User: Which surface does this minibinder cover? The target is a putative DNA-binding domain-containing protein from Cyclobacteriaceae.

Target: MFLPIKNDDFIKELLKKEEGQTLDFKKTISDCYKIAKTLVAFANTSGGVIAIGISDQKKITGVDPEEEIFMIEKASREYCHPQIAYSIEVYEIDYLEEEQLDEEISIVLITVPKAQFKHYLKEKSGKLISYIRDKDESLPEINPS

Starting binder: QIQKLIERIKSRLPNTEFIFPDDVDIDDPEEVGEVFYEILFKSENVQEFFGSLSEETKEELKKIKEEYEEIIKKLQ

Predicted complex (target, then binder):
Amino acid sequence: MFLPIKNDDFIKELLKKEEGQTLDFKKTISDCYKIAKTLVAFANTSGGVIAIGISDQKKITGVDPEEEIFMIEKASREYCHPQIAYSIEVYEIDYLEEEQLDEEISIVLITVPKAQFKHYLKEKSGKLISYIRDKDESLPEINPS
Amino acid sequence: QIQKLIERIKSRLPNTEFIFPDDVDIDDPEEVGEVFYEILFKSENVQEFFGSLSEETKEELKKIKEEYEEIIKKLQ
């Protein structure tokens, strides 16, 4: 289903970057509600990329792409209002520093554009709260509607 | 025509899947084209995170962007 990309130079450069206004690293997506805050924050601020399968220590841990992509779709559908648009690229990484192991490791990059219209997180209470990106944090907007 | 521009984008980015909100009419090239434009051209520095872009693809996307913007001006 996915046409994976092999580009070791790109991955090396990505790992040099720090989380910030337009970049977020995730080992895995385990909480759709929590990641929806970042989806909304990117859409409302400057856009951004979520790189899934990379730890906070910038180690490539890898993921099952279909599982992570499902979690992003669910987060957008259930907790973002309106839903976000985004793109998906899957990367395959062939080598590990110490050992050649069983399978190629995959990571997923989700690109969220800056939207024309403000987006909101649908809280579990049903309340709609705007989120913005401030450096490496996704925070509720101080002056909500 | 916007549909032909969408097809050129897809041919240049075969490794990229574009996901549309449910309220976008996927049969309407103007609505779909706007999503492609937002993802690829509207957000600054986003293209540096597309690891599939060759120099040739970057040049083609720039042409597509200019053609899209010209078409939209005529529609408005």
């Amino acid at each position: 289903m996915f046409l994976p990309i092999k580009n070791d130079d790109f991955i090396k450069e990505l790992l040099k970057k720090e989380e910030g206004q337009t970049l977020d690293f995730k080992k895995t997506i385990s909480d759709c509600y929590k990641i929806a805050k970042t989806l909304v924050a990117f859409a409302n601020t400057s856009g951004g990329v979520i790189a899934i399968g990379i730890s906070d220590q910038k180690k490539i841990t890898g993921v099952d792409p279909e599982e992570e992509i499902f979690m992003i779709e669910k987060a957008s559908r259930e907790y973002c209002h309106p839903q976000i648009a985004y793109s998906i690229e899957v990367y395959e990484i062939d080598y590990l520093e110490e050992e050649q192991l069983d399978e190629e490791i995959s990571i997923v990059l989700i690109t969220v554009p800056k939207a024309q219209f403000k987006h909101y997180l649908k809280e579990k209470s049903g309340k709609l709260i705007s989120y913005i990106r401030d450096k490496d944090e996704s925070l509720p907007e101080i002056n909500p509607s | 025509q916007i549909q032909k521009l969408i097809e050129r984008i897809k041919s240049r980015l075969p490794n990229t899947e574009f996901i549309f909100p449910d309220d976008v009419d996927i049969d309407d090239p103007e609505e779909v084209g706007e999503v492609f434009y937002e993802i690829l051209f509207k957000s600054e520095n986003v293209q540096e995170f597309f690891g599939s872009l060759s120099e040739e693809t970057k040049e083609e996307l720039k042409k597509i962007k200019e053609e899209y913007e010209e078409i939209i001006k005529k529609l408005q």

Advisor: It covers the target's N-terminal loop, a nearby helix and the strand around Tyr86 to Glu89, which pairs with the binder's strand. All structures and binding changes here come from computation, not measurement.

User: In the binder, what about proline 21 to glutamine, glutamate 38 to proline, phenylalanine 49 to leucine and phenylalanine 50 to glutamate?

Advisor: The modelled interface deteriorates sharply, leaving no reliable pose. Binder Phe49 originally rests against target Leu14, Leu23 and Val49, and Phe50 against Glu89 and Thr111. Losing both rings may hurt, as may a proline in helix 2.

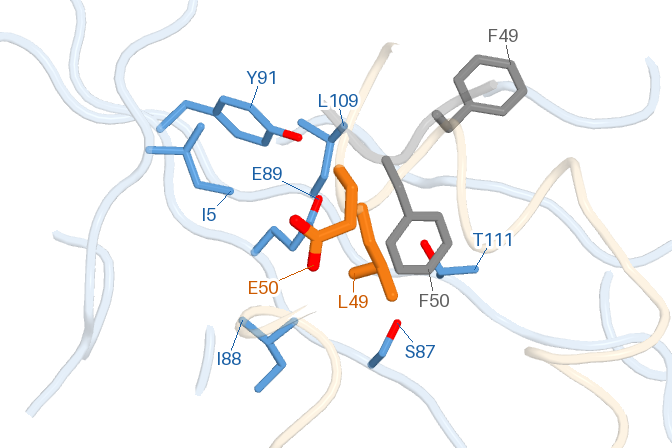
Phenylalanine 49 to leucine and phenylalanine 50 to glutamate, overlaid on the starting pose near target Glu89 and Thr111, with old side chains gray, new ones orange and target residues blue. Only one of the repeated predictions is pictured each time, with dashes for its possible hydrogen bonds; some don't hold up in repeat predictions, and the text doesn't count them.

User: Asparagine 15 to tyrosine, isoleucine 19 to tryptophan, isoleucine 39 to tyrosine and phenylalanine 50 to isoleucine?

Advisor: This mutant is far less likely to bind, by the model, and has no dependable placement. Both original isoleucines lie against target Tyr86, where bulky aromatics may not fit.

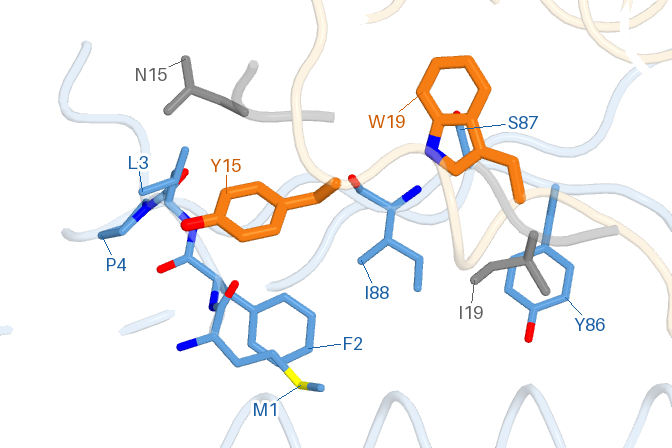
Asparagine 15 to tyrosine and isoleucine 19 to tryptophan, overlaid near target Leu3 and Tyr86.

User: Glutamate 34 to histidine and serine 43 to glycine?

Advisor: The modelled interaction gets stronger, making this the current lead. Before and after, these positions only graze target Gln116 and Ser46, respectively. However, binder Glu38, Lys42 and Glu44 gain hydrogen bonds to the backbone of target Gln116, Lys114 and Ser46. Flexible glycine may help its loop settle.

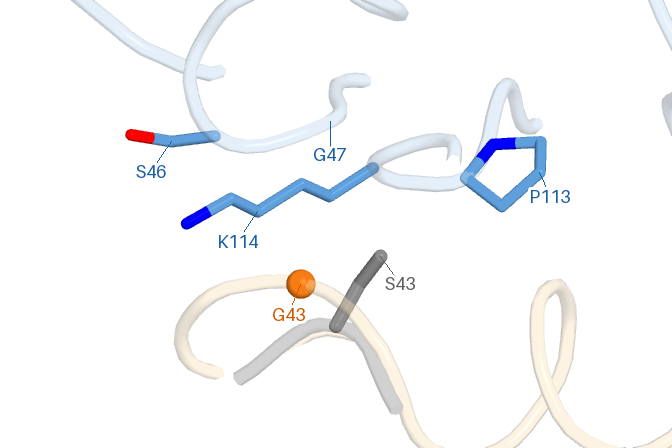
Serine 43 to glycine, near target Ser46 and Lys114.

User: Glutamate 38 to proline, isoleucine 39 to phenylalanine, glutamate 48 to methionine and phenylalanine 49 to glutamine?

Advisor: Together they are predicted to be strongly deleterious. The binder shifts, and the newly gained hydrogen bonds disappear. Met48 lacks glutamate's salt bridge to target Lys17, polar Gln49 leaves the hydrophobic patch, and Phe39 loses target Tyr86.

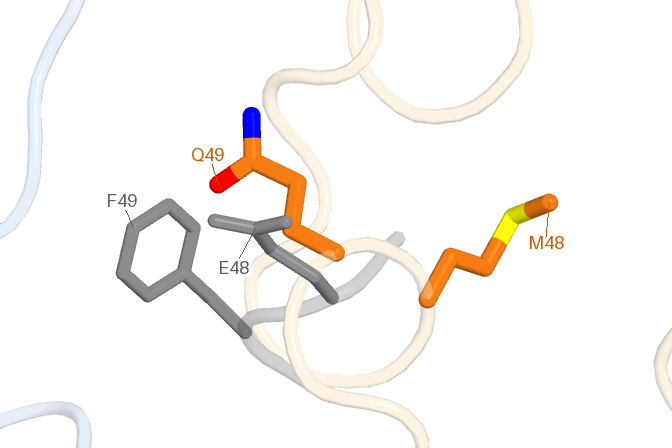
Phenylalanine 49 to glutamine and glutamate 48 to methionine, with the old binder overlaid on the new pose.

User: Threonine 16 to isoleucine, histidine 34 to glutamate, glutamate 38 to phenylalanine and glycine 51 to glutamate?

Advisor: The modelled interface deteriorates badly, and no convincing complex forms. Isoleucine lacks the hydroxyl for Thr16's hydrogen bond to target Glu89, and phenylalanine cannot reproduce Glu38's bond to target Gln116. Either could contribute.

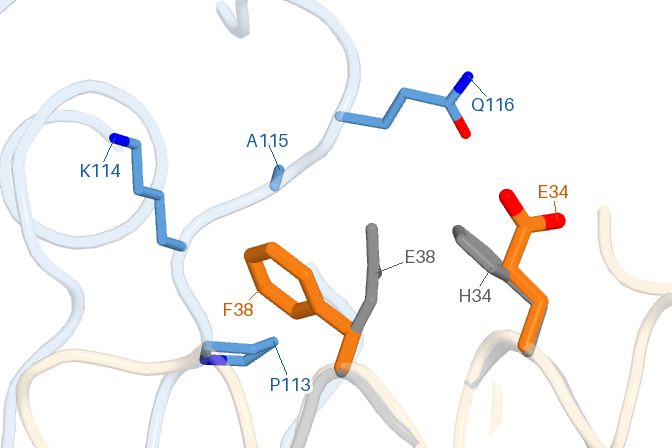
Glutamate 38 to phenylalanine and histidine 34 to glutamate, overlaid near target Pro113 and Gln116.

User: Just glutamate 38 to methionine and glycine 51 to glutamate?

Advisor: Binding becomes much less likely, by the model, with no trustworthy pose. Position 38 loses its polar tip, while Gly51, whose backbone bonds to target Asn7 and Tyr91, acquires a side chain. Their effects cannot be separated here.

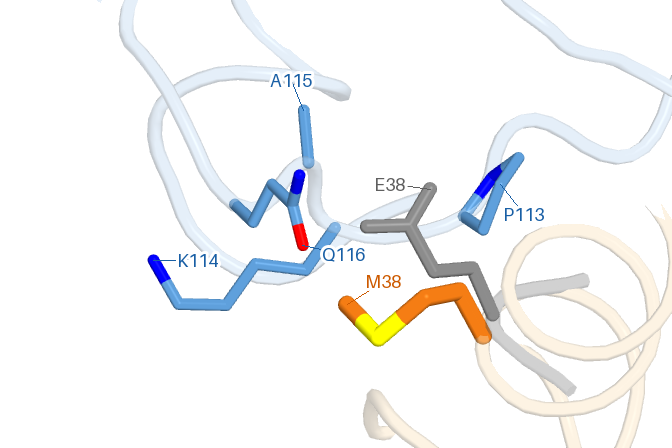
Glutamate 38 to methionine, near target Pro113 and Gln116.

User: Isoleucine 19 to valine, glutamate 38 to aspartate, and phenylalanines 49 and 50 to leucine?

Advisor: The modelled interaction gets weaker. Val19 preserves the strand contacts, but the shorter Asp38 loses its bond to target Gln116. The leucines largely abandon the surfaces the rings cover, and binder Glu48 loses its salt bridge, suggesting that helix 3 loosens.

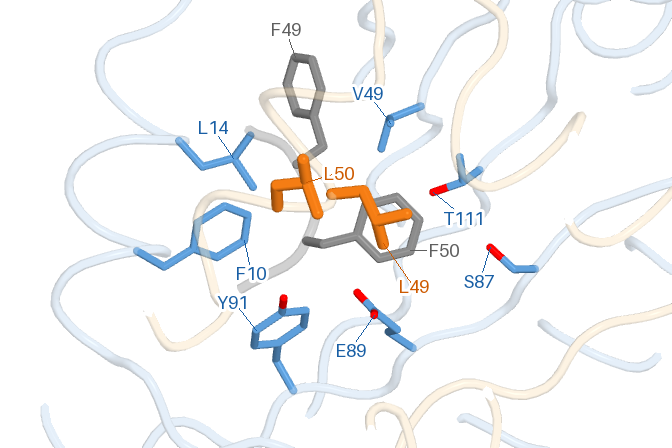
Phenylalanines 49 and 50 to leucine, near target Leu14, Val49 and Thr111.

User: Asparagine 15 to arginine, glutamate 38 to glutamine, asparagine 45 to glycine and glycine 51 to glutamate?

Advisor: This combination is predicted to be beneficial and becomes the current lead. Arg15 lies along target Leu3 and Ile5, and its backbone partner is Pro4 where asparagine's is Leu3. Gly45 gains a backbone bond with target Ser46, while Gln38 makes only glancing contact. Glu51 trades glycine's bonds for packing on target Phe10 and a salt bridge to Lys17. Since Glu51 also appears in mutants that fare badly, its effect probably depends on the accompanying substitutions.

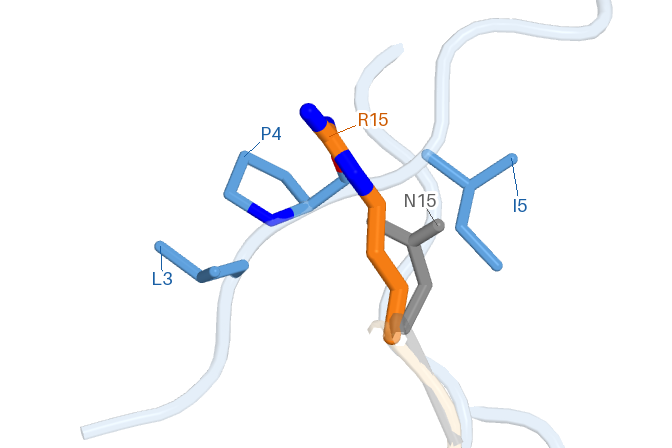
Asparagine 15 to arginine, beside target Leu3, Pro4 and Ile5.

User: Arginine 12 to leucine and lysine 42 to glycine?

Advisor: The pair is predicted to be neutral and is not kept. Neither residue at 12, in helix 1, steadily touches the target. Position 42 bonds to target Lys114 through its backbone, which glycine preserves.

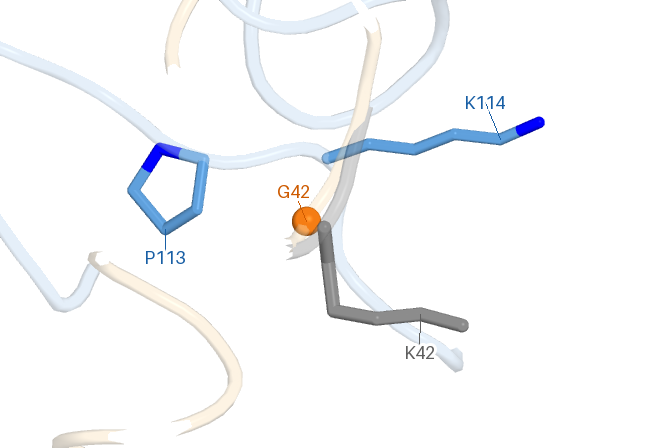
Lysine 42 to glycine, beside target Pro113 and Lys114.

User: Threonine 16 to methionine, glutamate 17 to phenylalanine, proline 21 to tyrosine and glutamate 44 to isoleucine?

Advisor: The modelled interface deteriorates severely, with no credible pose. Thr16's hydroxyl is removed again, and a large ring replaces the compact Pro21 against target Gln83 and Ala85. Disturbing both ends of the binder's strand may undo its pairing.

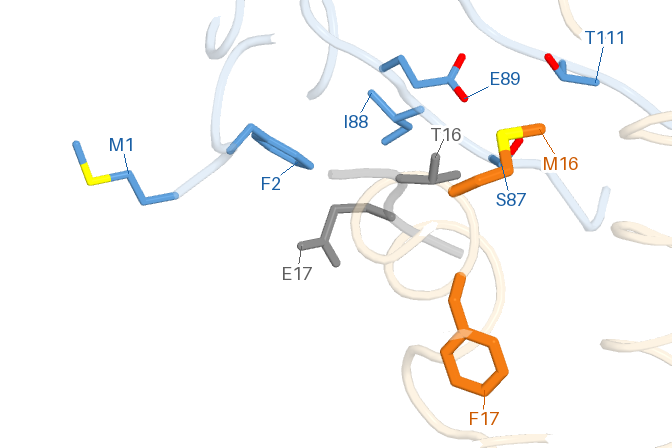
Glutamate 17 to phenylalanine and threonine 16 to methionine, overlaid near target Phe2 and Glu89.

User: Phenylalanine 18 to tryptophan, proline 21 to aspartate, phenylalanine 49 to methionine and glutamate 51 to lysine?

Advisor: By the model, this mutant is far less likely to bind, and its placement is uncertain. Lys51 would put a positive charge beside target Lys17, Trp18 might crowd target Ser87, and Pro21's rigid ring is gone.

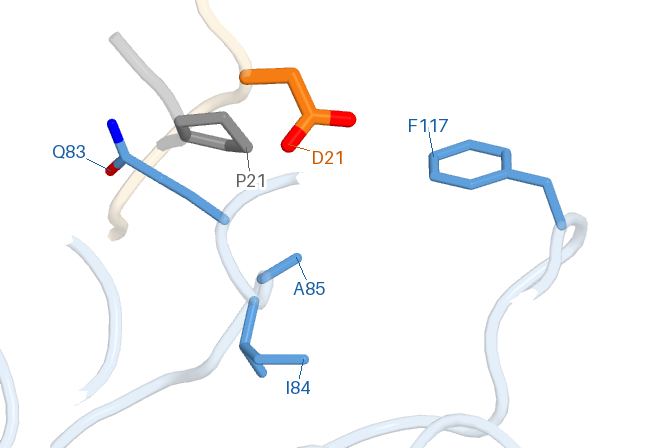
Proline 21 to aspartate, near target Gln83, Ile84 and Ala85.

User: Proline 21 to leucine and glutamate 48 to leucine?

Advisor: These are predicted to be highly deleterious, and no reliable pose emerges. Leucine cannot make Glu48's polar contacts with target Lys17 and Thr22, and it cannot constrain the loop as Pro21 does.

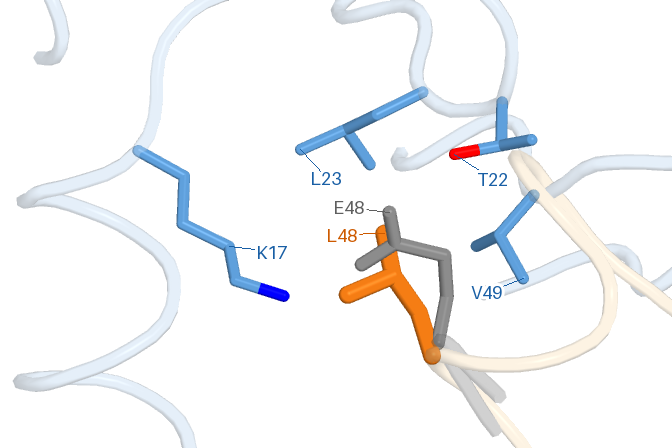
Glutamate 48 to leucine, overlaid near target Lys17, Thr22 and Val49.

User: Glutamate 48 to leucine with glutamate 51 to valine?

Advisor: The modelled interaction is essentially unchanged, so the current lead stays. The salt bridges to target Lys17 go, but Leu48 nestles against target Phe10, Lys17 and Val49, and Val51 still touches Phe10. Hydrophobic packing seems to compensate. Tolerance of Leu48 here points to the loss of Pro21 as the previous mutant's likelier problem.

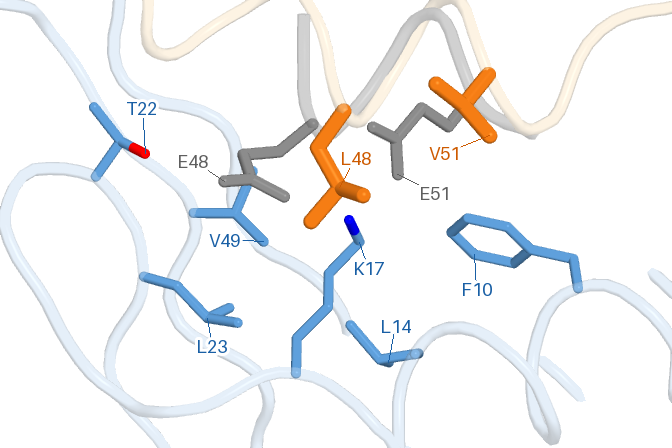
Glutamate 48 to leucine and glutamate 51 to valine, near target Phe10, Lys17 and Val49.

User: Glutamine 38 to methionine and serine 52 to glycine?

Advisor: The modelled interaction gets much weaker. Met38 actually packs more closely than glutamine, against target Pro113, Ala115 and Gln116. Gly52 loses serine's backbone bond to target Asn7 and its packing on Phe10. These contacts do not readily explain so large a drop.

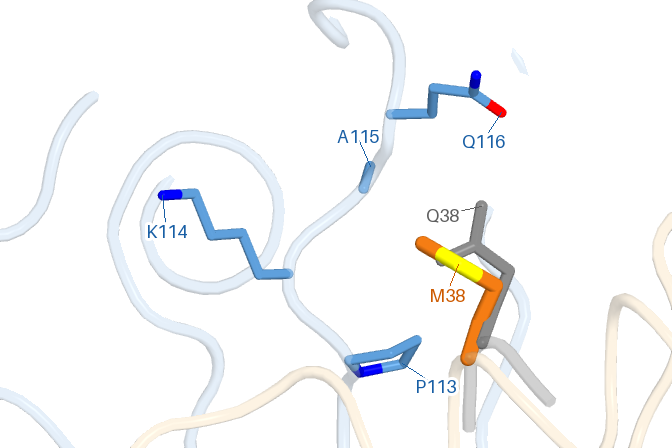
Glutamine 38 to methionine, beside target Pro113, Ala115 and Gln116.

User: Glutamate 17 to tyrosine, phenylalanine 36 to isoleucine, glutamate 48 to isoleucine and phenylalanine 49 to methionine?

Advisor: The modelled interface improves, and this mutant is now the current lead. Tyr17 keeps the strand pairing and contact with target Phe2, adding a hydrogen bond to target Leu3's backbone. Ile48 gives up glutamate's polar bonds and packs against target Thr22, Leu23 and Val49, a largely nonpolar patch that plausibly suits it. Met49 rests on target Glu89, as Phe49 does by this stage, and position 36 stays out of contact. No substitution can be credited alone.

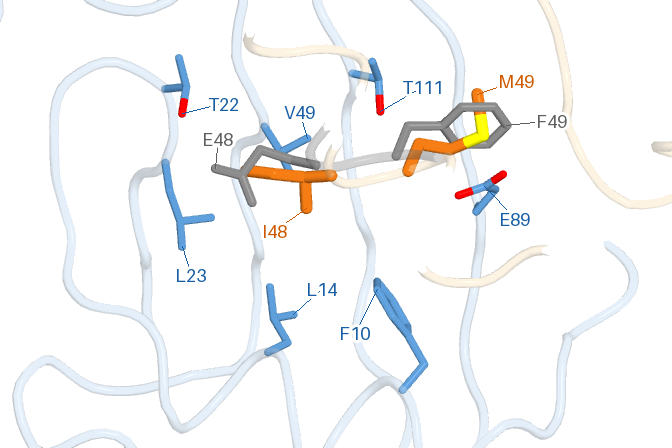
Glutamate 48 to isoleucine and phenylalanine 49 to methionine, near target Leu23, Val49 and Glu89.

User: Arginine 15 to histidine and glutamate 44 to aspartate?

Advisor: Binding is about equally likely, by the model, and neither is adopted. His15 still covers target Leu3 and Ile5, so arginine's bond to target Pro4 looks dispensable. Asp44 retains the backbone bond with target Ser46.

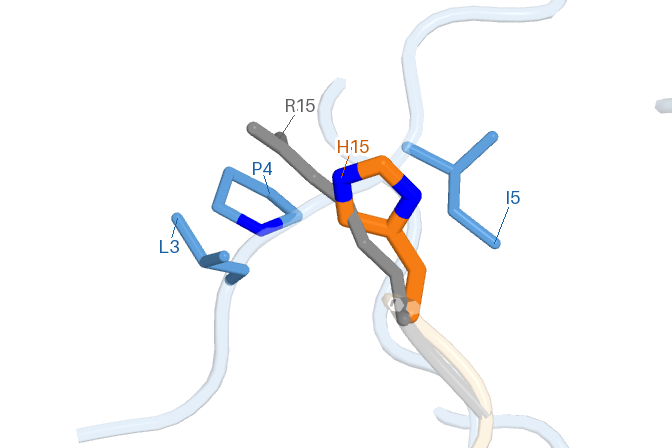
Arginine 15 to histidine, beside target Leu3, Pro4 and Ile5.

User: Lysine 4 to glutamate, lysine 42 to glycine, methionine 49 to proline and serine 52 to glycine?

Advisor: The set is predicted to be neutral, leaving the current lead in place. Position 4 stays off the interface, Gly42 keeps its backbone bond, and Pro49 touches target Val49 instead of Glu89. Gly52 loses target Phe10 and Tyr91 but still bonds to Asn7. Its tolerance here casts suspicion on Met38 in the earlier pairing, although the background differs.

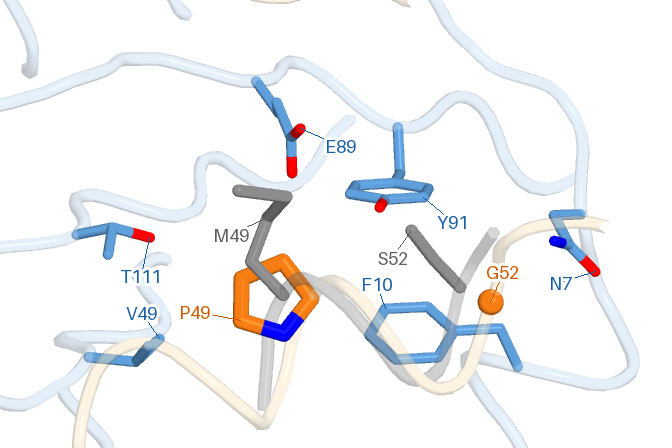
Serine 52 to glycine and methionine 49 to proline, near target Asn7, Phe10 and Val49.

User: Isoleucine 39 to glutamate and valine 46 to alanine?

Advisor: The modelled interface deteriorates drastically, without a dependable pose. Ile39 sits against target Ala85, Tyr86 and Pro113, where burying a charge is probably costly. Alanine also trims the side chain that reaches target Thr111.

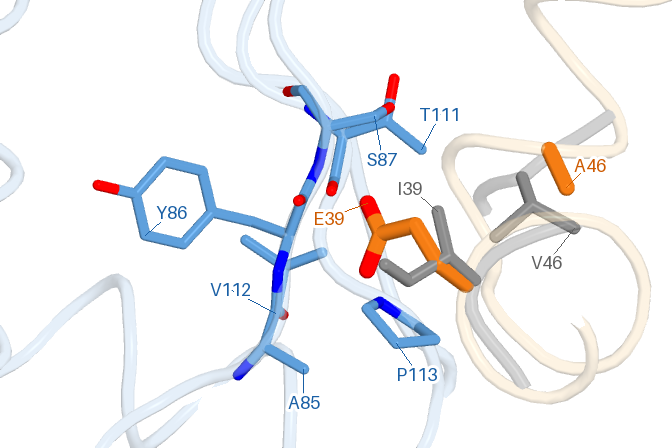
Isoleucine 39 to glutamate and valine 46 to alanine, overlaid near target Tyr86, Thr111 and Pro113.

User: Which design is best overall, and what does this target want?

Advisor: The mutant that introduces Tyr17, Ile36, Ile48 and Met49 is best. It also carries Arg15, His34, Gln38, Gly43, Gly45 and Glu51, and is far more likely to bind than the starting design, by the model.

Final binder: QIQKLIERIKSRLPRTYFIFPDDVDIDDPEEVGHVIYQILFKGEGVQIMFESLSEETKEELKKIKEEYEEIIKKLQ

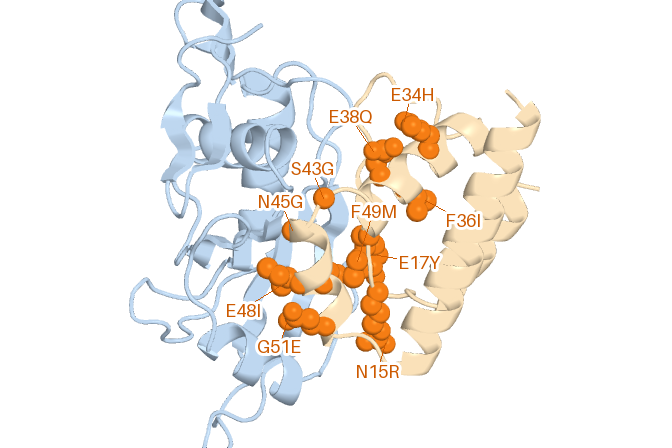
The whole final complex, with the target pale blue, the binder pale orange and side chains that differ from the start as orange spheres.

The predictions favor a binder strand whose positions 17 and 19 pair with target Ile88 and Tyr86, with tyrosine at 17 and a branched aliphatic side chain at 19. Flanking it, Thr16 bonds to target Glu89, Pro21 fits against Gln83 and Ala85, and Asp22 reaches Arg77 and Gln83. Arginine or histidine at 15 covers target Leu3 and Ile5.

They also favor isoleucine at 39 against target Tyr86 and Pro113, and backbone bonds from binder positions 42, 44 and 45 to target Lys114 and Ser46. In helix 3, Ile48 suits target Leu23 and Val49, while glutamate or valine at 51 covers Phe10.

The predictions disfavor replacing Thr16, Pro21 or Phe50, putting aromatic or charged residues at 39, and putting nonpolar ones at 38. Each warning rests on combined substitutions, so the individual causes remain inferences.